Designing a minibinder against a bacterial macro domain

The target is a bacterial macro domain-containing protein, possibly shown here as just one of its domains.

Target sequence: MPYSIVVKQGNLLNEETDFIVNASNTKLILGSGVSMAFKRHCGIELQNEMNSVLKYIKGGLIQGDVVATSSGGANNFKYSLHVAVMNYNKGVKHNEKKPTIDIIKKALQNIENYLFWYAKNKSDTMKLVLPLMGCGVGELDKTDVIHLYKNFFQRHIDMDCEVVIYGYSFEDYNQIRKILEEK

Starting binder, 67 residues: MIDEELEEFFEEFKEFRKTIDKSEETKEIFGFVPLAQLFRIFNENDYNDPEEIYELAKSFKKKLERE

This is the structural model for those sequences.
Amino acid sequence: MPYSIVVKQGNLLNEETDFIVNASNTKLILGSGVSMAFKRHCGIELQNEMNSVLKYIKGGLIQGDVVATSSGGANNFKYSLHVAVMNYNKGVKHNEKKPTIDIIKKALQNIENYLFWYAKNKSDTMKLVLPLMGCGVGELDKTDVIHLYKNFFQRHIDMDCEVVIYGYSFEDYNQIRKILEEK
Amino acid sequence: MIDEELEEFFEEFKEFRKTIDKSEETKEIFGFVPLAQLFRIFNENDYNDPEEIYELAKSFKKKLERE
Repeated sequence: MPYSIVVKQGNLLNEETDFIVNASNTKLILGSGVSMAFKRHCGIELQNEMNSVLKYIKGGLIQGDVVATSSGGANNFKYSLHVAVMNYNKGVKHNEKKPTIDIIKKALQNIENYLFWYAKNKSDTMKLVLPLMGCGVGELDKTDVIHLYKNFFQRHIDMDCEVVIYGYSFEDYNQIRKILEEK
Repeated sequence: MIDEELEEFFEEFKEFRKTIDKSEETKEIFGFVPLAQLFRIFNENDYNDPEEIYELAKSFKKKLERE
């Protein structure tokens, strides 16, 4: 069955759900844009858990990698999926810190691996909430990211997954809906 | 060969397994391995099917635990 797609406007951290995607960085630092909202909502406990998981990854993260943690101190969702969108590794040039659309595609593939792991160990019915990854500081074109999401989530999967795509502004919400409704 | 990379990954992680202190629910669902690194190994070897990745990883983990 394909993913079930829903579009909403507002703060994705308010959704009652299994998974919320955090558009993060290779250092897993909560501290700018949407990730500051994660720090406020989930508490310092989330940052501590992210740091702990990072220690077990040899060589650190590369763009497109995804790390699963709990929701920290939050009580409305179960797990965070932290995507290394920005490359903040040492020695990276300014123009190489930003993602490409292919990096977001790799992140979606990795997110799907985590969802399948959840299906095998807990429940084959689940809900995933995500933002337009890479469209803030990452400066990706929102149209390109929304088309990527449309093509990716139309695929057939062996699990019952609802995907809630959030546009923070009303304009983003409308753009997502318009593209998803195109033929 | 992916077999050698998976074997090295699980052998190294086997030694850290006793020292990992994560929430029991998270460990039960996602295991006690650093899945980001595991998924990268699979992707670099052109494995992109989530079911195949899960079953291969589970099979290798089970094989190493018999030792």

The site spans two helical stretches of the target, Glu49 to Tyr56 and Asp102 to Trp117, along with the loop from Ile57 to Ile62, the strand from Asp65 to Val67 and nearby loop residues. However believable they seem, all structures and binding effects here are computed, not measured. Every substitution is in the binder, and each variant is built on and compared with the current lead, initially the starting design.

1. Do p.Ile29Phe, p.Pro50Thr and p.Lys62Glu together compromise recognition of the target? No, predicted recognition is about the same, and the lead stands. The pose shifts, and binder loop residue 29 leaves target Tyr79, Tyr118 and Lys122 for Glu49, Ser52 and Val53. In helix 3, the new threonine hydrogen-bonds to target Gln109, Glu112 and Asn113, while binder position 62 stays out of contact. The binder's Ile20 and Phe30 lose some packing, so gains and losses may cancel.

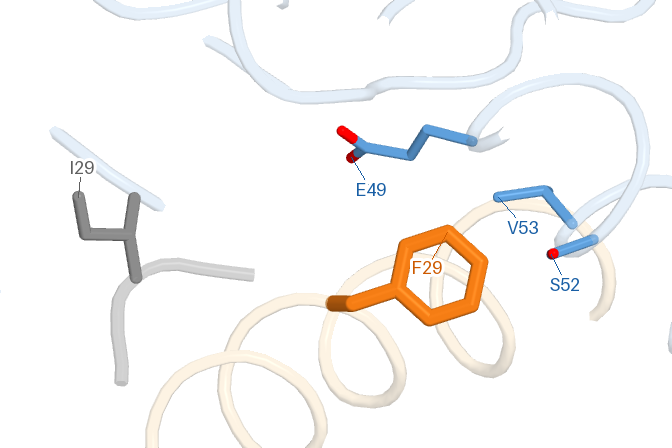
p.Ile29Phe near target Glu49, Ser52 and Val53, with the old binder laid onto the new pose, the old side chain gray, the new one orange and target residues blue. These views use one predicted model apiece and draw its polar contacts as dashes; the description keeps to bonds found in a majority of the models.

2. Should a variant with p.Ile20Tyr, p.Phe30Trp and p.Leu38Val bind worse than the current lead? Yes, it is predicted to bind worse. Binder Ile20 rests on target Tyr56, and binder Phe30 on a hydrophobic surface including Tyr79, Tyr114 and Trp117. Neither larger replacement keeps a steady contact, and binder position 38 has none either way. Lost loop packing may be responsible, but the substitutions cannot be separated.

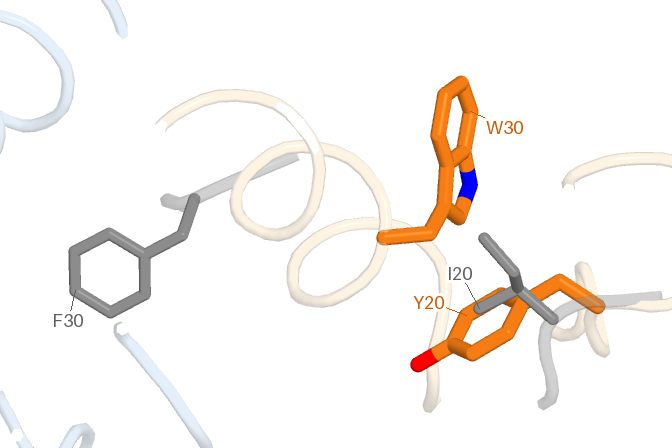
p.Phe30Trp and p.Ile20Tyr, with the old binder laid onto the new pose and no target residue near enough to draw.

3. Is the variant with p.Ile20Val, p.Phe39Ala and p.Tyr54Asp going to bind worse? Yes, far worse in the prediction, with no reliable placement on the target. In the lead, binder Phe39 lies against target Asn113, Tyr114 and Trp117, and binder Tyr54 against Phe116, Trp117 and Lys120. Trading these rings for a methyl group and a charge plausibly strips the aromatic patch of its partners. The share of loop residue 20 is not isolated here.

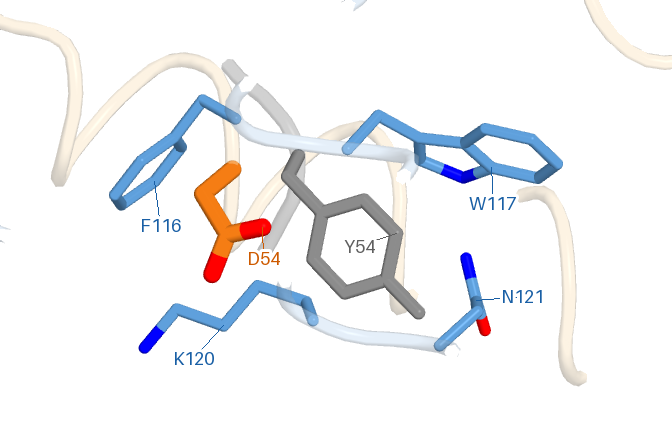
p.Tyr54Asp with target Phe116, Trp117, Lys120 and Asn121.

4. Would you expect p.Lys22Val, p.Phe30Gly and p.Arg40Met to loosen the binder's hold? Yes, the predicted hold loosens greatly, and no dependable pose emerges. Binder Lys22 has no steady partner to lose, whereas glycine removes the Phe30 ring. Arg40, in binder helix 2, forms a salt bridge with target Asp65, hydrogen-bonds to the Gly60 backbone and leans on Ile62. Methionine cannot supply those polar interactions, though it need not be the only cause.

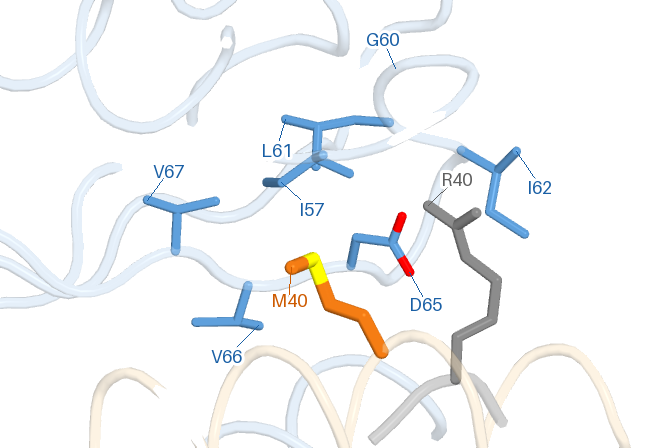
p.Arg40Met laid onto the earlier pose, near target Gly60, Ile62 and Asp65.

5. What would you expect p.Glu12Leu to do to binding, if anything? It is predicted to weaken it greatly. Glu12, in binder helix 1, pairs with target Lys58, while the uncharged leucine settles against Tyr56. Binder Ile20, Phe30 and Asn43 also lose contacts. The original charge pair seems to help seat the binder, but since binder Glu8 takes over the bridge, the contacts only partly explain so large a drop.

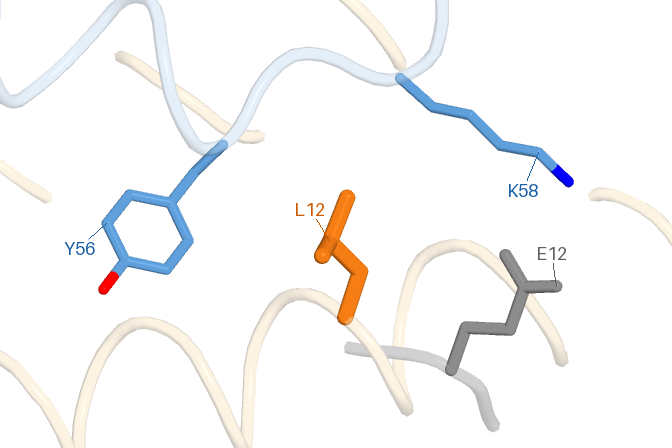
p.Glu12Leu with target Tyr56 and Lys58.

6. Do p.Arg40Ile, p.Tyr54Leu and p.Ala57Ile compromise recognition? Yes, predicted recognition suffers severely, leaving no trustworthy pose. The arginine's link to target Asp65 is again removed. In binder helix 3, leucine replaces a ring beside target Trp117, and isoleucine may crowd the spot where a small alanine meets that same residue. Any of these could contribute.

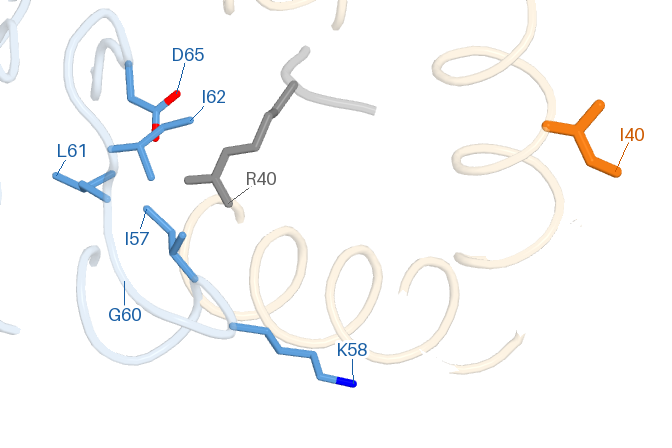
p.Arg40Ile laid onto the earlier pose, near target Gly60, Ile62 and Asp65.

7. Should the variant with p.Ile29Leu, p.Phe32Tyr and p.Asn43Tyr bind worse? No, it is predicted to bind better, and it becomes the current lead. At binder position 43, in helix 2, a hydrogen bond to target Asn110 gives way to packing against Lys106 and Gln109, whose long side chains can suit a flat ring. Binder Leu29 keeps only target Tyr79, and position 32 still lacks a steady contact. The new packing is a plausible source of the gain, but is never tested alone.

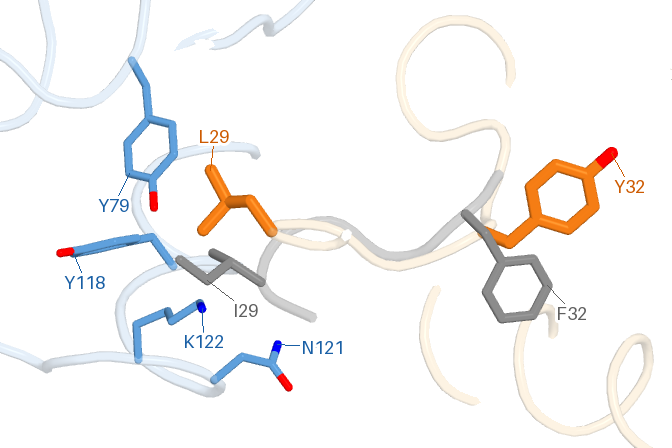
p.Ile29Leu and p.Phe32Tyr with target Tyr79, Tyr118, Asn121 and Lys122.

8. Is the p.Phe30Lys variant going to bind worse? No, better by prediction, and it is carried forward as the lead. Binder Phe30 gives up its remaining contacts with target Tyr114 and Trp117, and the lysine makes no steady ones. Meanwhile binder Leu29 reaches target Tyr56, and binder Glu51 switches its salt bridge from Lys120 to Lys122. Perhaps a solvent-friendly residue lets the loop settle differently. In this background, at least, the ring is dispensable.

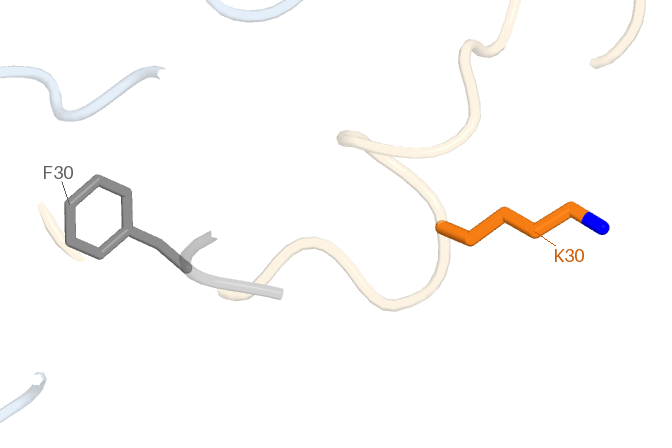
p.Phe30Lys, with the old binder laid onto the new pose and no target residue near enough to draw.

9. Would you expect p.Phe16Val, p.Gly31Gln and p.Val33Ala to loosen the hold? Yes, the modelled hold loosens. Phe16, in binder helix 1, spans target Tyr56, Ile57 and Lys58, but valine reaches only Tyr56. In the binder loop, Gln31 finds no steady partner, Ala33 merely grazes the target, and Tyr32 moves from target Tyr56 to Ala68 and Thr69. Thinner coverage around Tyr56 may explain the loss.

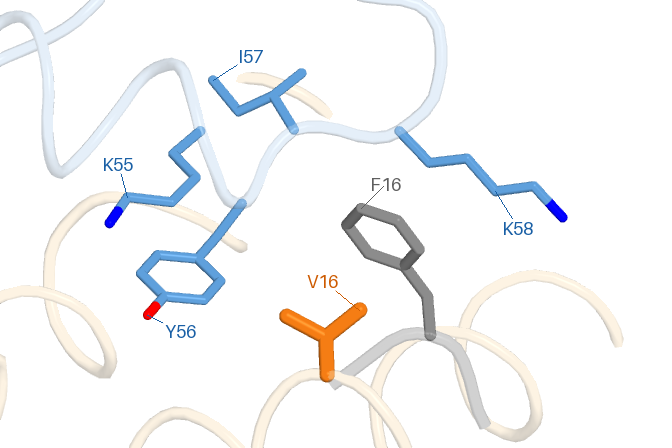
p.Phe16Val with target Lys55, Tyr56, Ile57 and Lys58.

10. What should p.Arg40Tyr do to the strength of binding? The prediction is a severe weakening, with no credible pose. Here the arginine is replaced alone, which shows how much the model depends on it. Tyrosine has no positive charge for target Asp65, and its rigid ring probably cannot reproduce the reach to the Gly60 backbone.

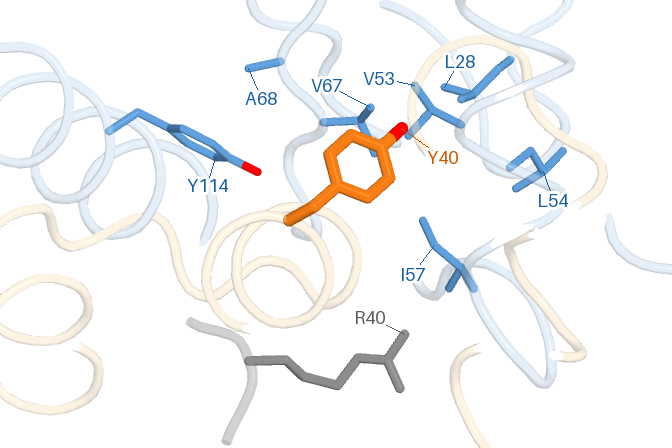
p.Arg40Tyr laid onto the earlier pose, near target Val53, Ile57, Val67 and Tyr114.

11. Do p.Phe16Tyr, p.Leu29Glu and p.Tyr54Pro compromise recognition? Yes, predicted recognition is much poorer. Binder Tyr16 keeps its packing and adds a hydrogen bond to the target's Lys55 backbone, while binder Glu29 trades some packing for bonds to Ser52 and Lys55. Pro54, however, loses target Trp117 and only brushes Phe116. Proline tends to disrupt helices, so damage to binder helix 3 may outweigh the added polar contacts.

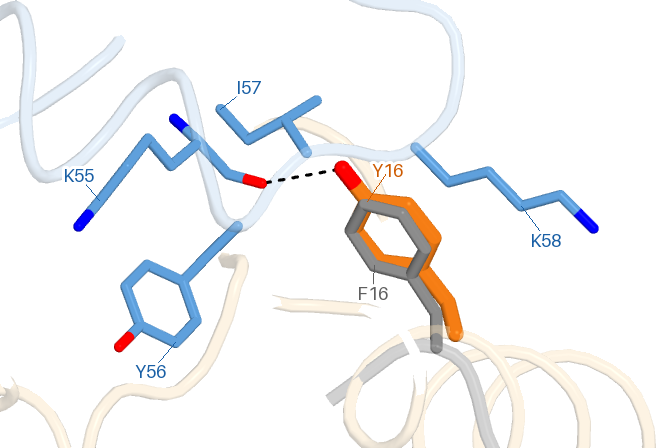
p.Phe16Tyr with target Lys55, Tyr56, Ile57 and Lys58.

12. Should a variant with p.Glu25Leu, p.Leu35Trp and p.Tyr43Asp bind worse? Yes, it is expected to bind far worse. Binder loop residue 25 loses its hydrogen bond to target Tyr56. Binder Asp43 gains a salt bridge to target Lys106 but leaves Gln109. Trp35, in helix 2, meets target Tyr114 and Trp117 just as leucine does, yet the pose shifts. Its bulk may push the binder aside, although the other substitutions could too.

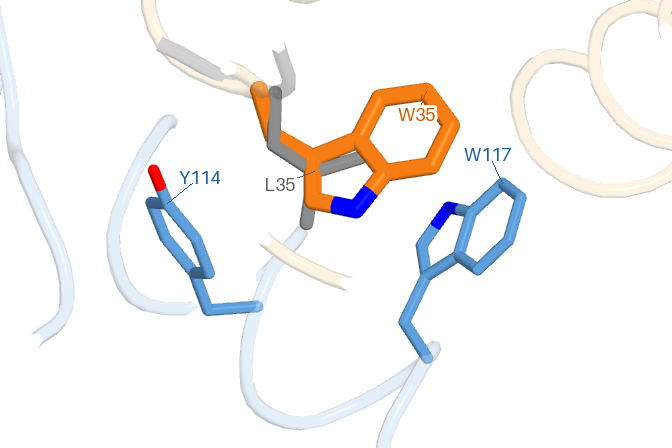
p.Leu35Trp with target Tyr114 and Trp117.

13. Is the p.Ile20Val variant going to bind worse? No, the two are predicted to bind about equally, and the lead is retained. The smaller binder side chain still lies against target Tyr56 and also touches Lys55. This suggests that the aromatic substitutions drove the loss in variant 3, though the background differs.

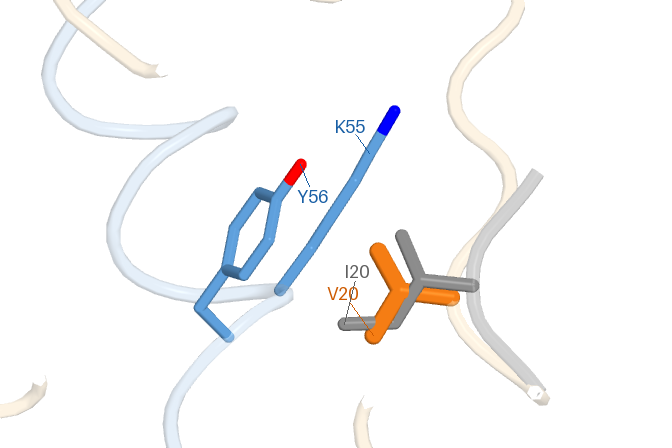
p.Ile20Val with target Lys55 and Tyr56.

14. Would you expect p.Gly31Gln to loosen the hold? No, the computed hold is essentially unchanged, so the lead stays. Neither residue at this binder loop position contacts the target steadily. That points to p.Phe16Val, p.Val33Ala or both as the cause in variant 9.

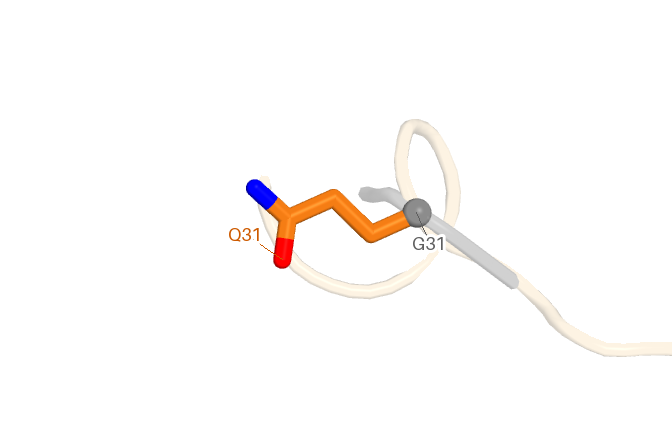
p.Gly31Gln, with no target residue near enough to draw.

15. What would you expect from p.Phe16Tyr, p.Leu35Pro and p.Arg40Lys together? Much weaker predicted binding, without a convincing pose. Tyrosine at binder position 16 preserves its contacts in variant 11, making it the lesser suspect. Proline may distort helix 2 where it meets target Tyr114 and Trp117. Lysine keeps the charge for target Asp65 but lacks arginine's branched hydrogen-bonding tip. Whether lysine alone would serve remains open.

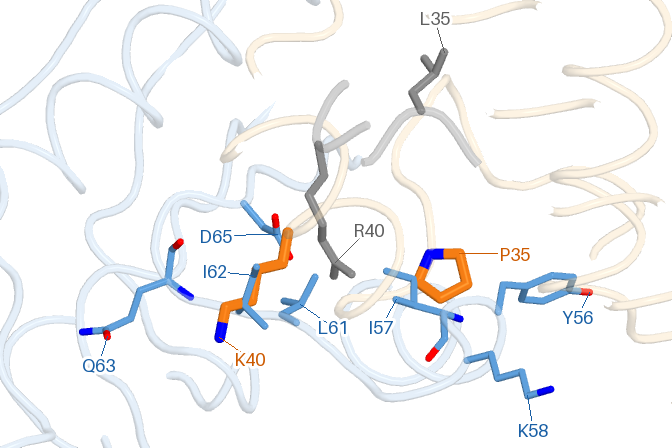
p.Arg40Lys and p.Leu35Pro laid onto the earlier pose, near target Ile57, Ile62 and Asp65.

16. Does p.Glu24Gln compromise recognition? No, predicted recognition is about the same, and the lead is kept. The binder loop loses a salt bridge to target Lys55, and glutamine forms no steady replacement. Such a pair may add little when water competes for both charges.

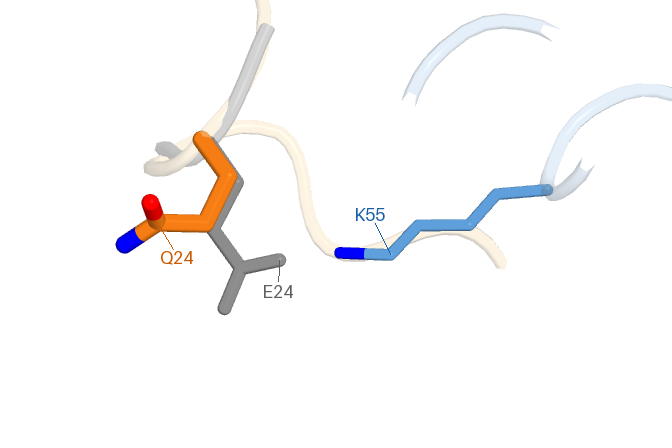
p.Glu24Gln with target Lys55.

The best design overall is variant 8, carrying p.Ile29Leu, p.Phe30Lys, p.Phe32Tyr and p.Asn43Tyr. It is predicted to bind far better than the start, with a confidently modelled interface.

Final binder: MIDEELEEFFEEFKEFRKTIDKSEETKELKGYVPLAQLFRIFYENDYNDPEEIYELAKSFKKKLERE

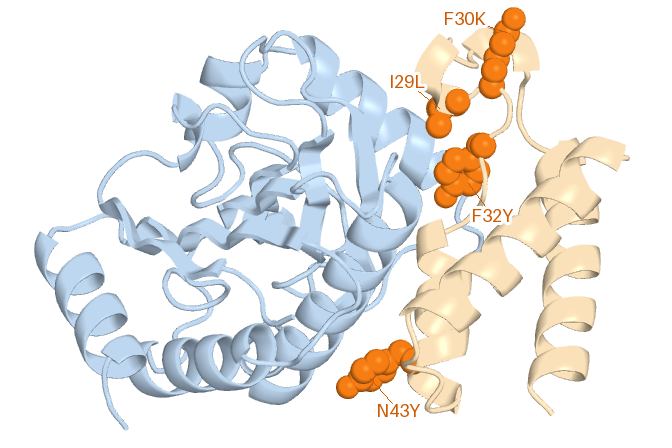
The whole final complex, with the target pale blue, the binder pale orange and side chains that differ from the start as orange spheres.

What, then, does this target want? The predictions most clearly favor binder Arg40 facing target Asp65 and Gly60, and binder Glu12 facing Lys58. Evidence from combined substitutions supports covering target Tyr114 and Trp117 with the binder's Leu35, Phe39, Tyr54 and small Ala57. It also supports an aromatic residue at binder position 16 across target Tyr56 to Lys58, and tyrosine at binder position 43 against Lys106 and Gln109.

In the binder loop, the predictions favor lysine over phenylalanine at 30, with Leu29 and Tyr32 lying on target Val53 and Tyr56. They tolerate valine at 20 and glutamine at 24 or 31. They disfavor replacing Arg40, making position 12 hydrophobic, shrinking the interface aromatics and putting proline in the contacting helices.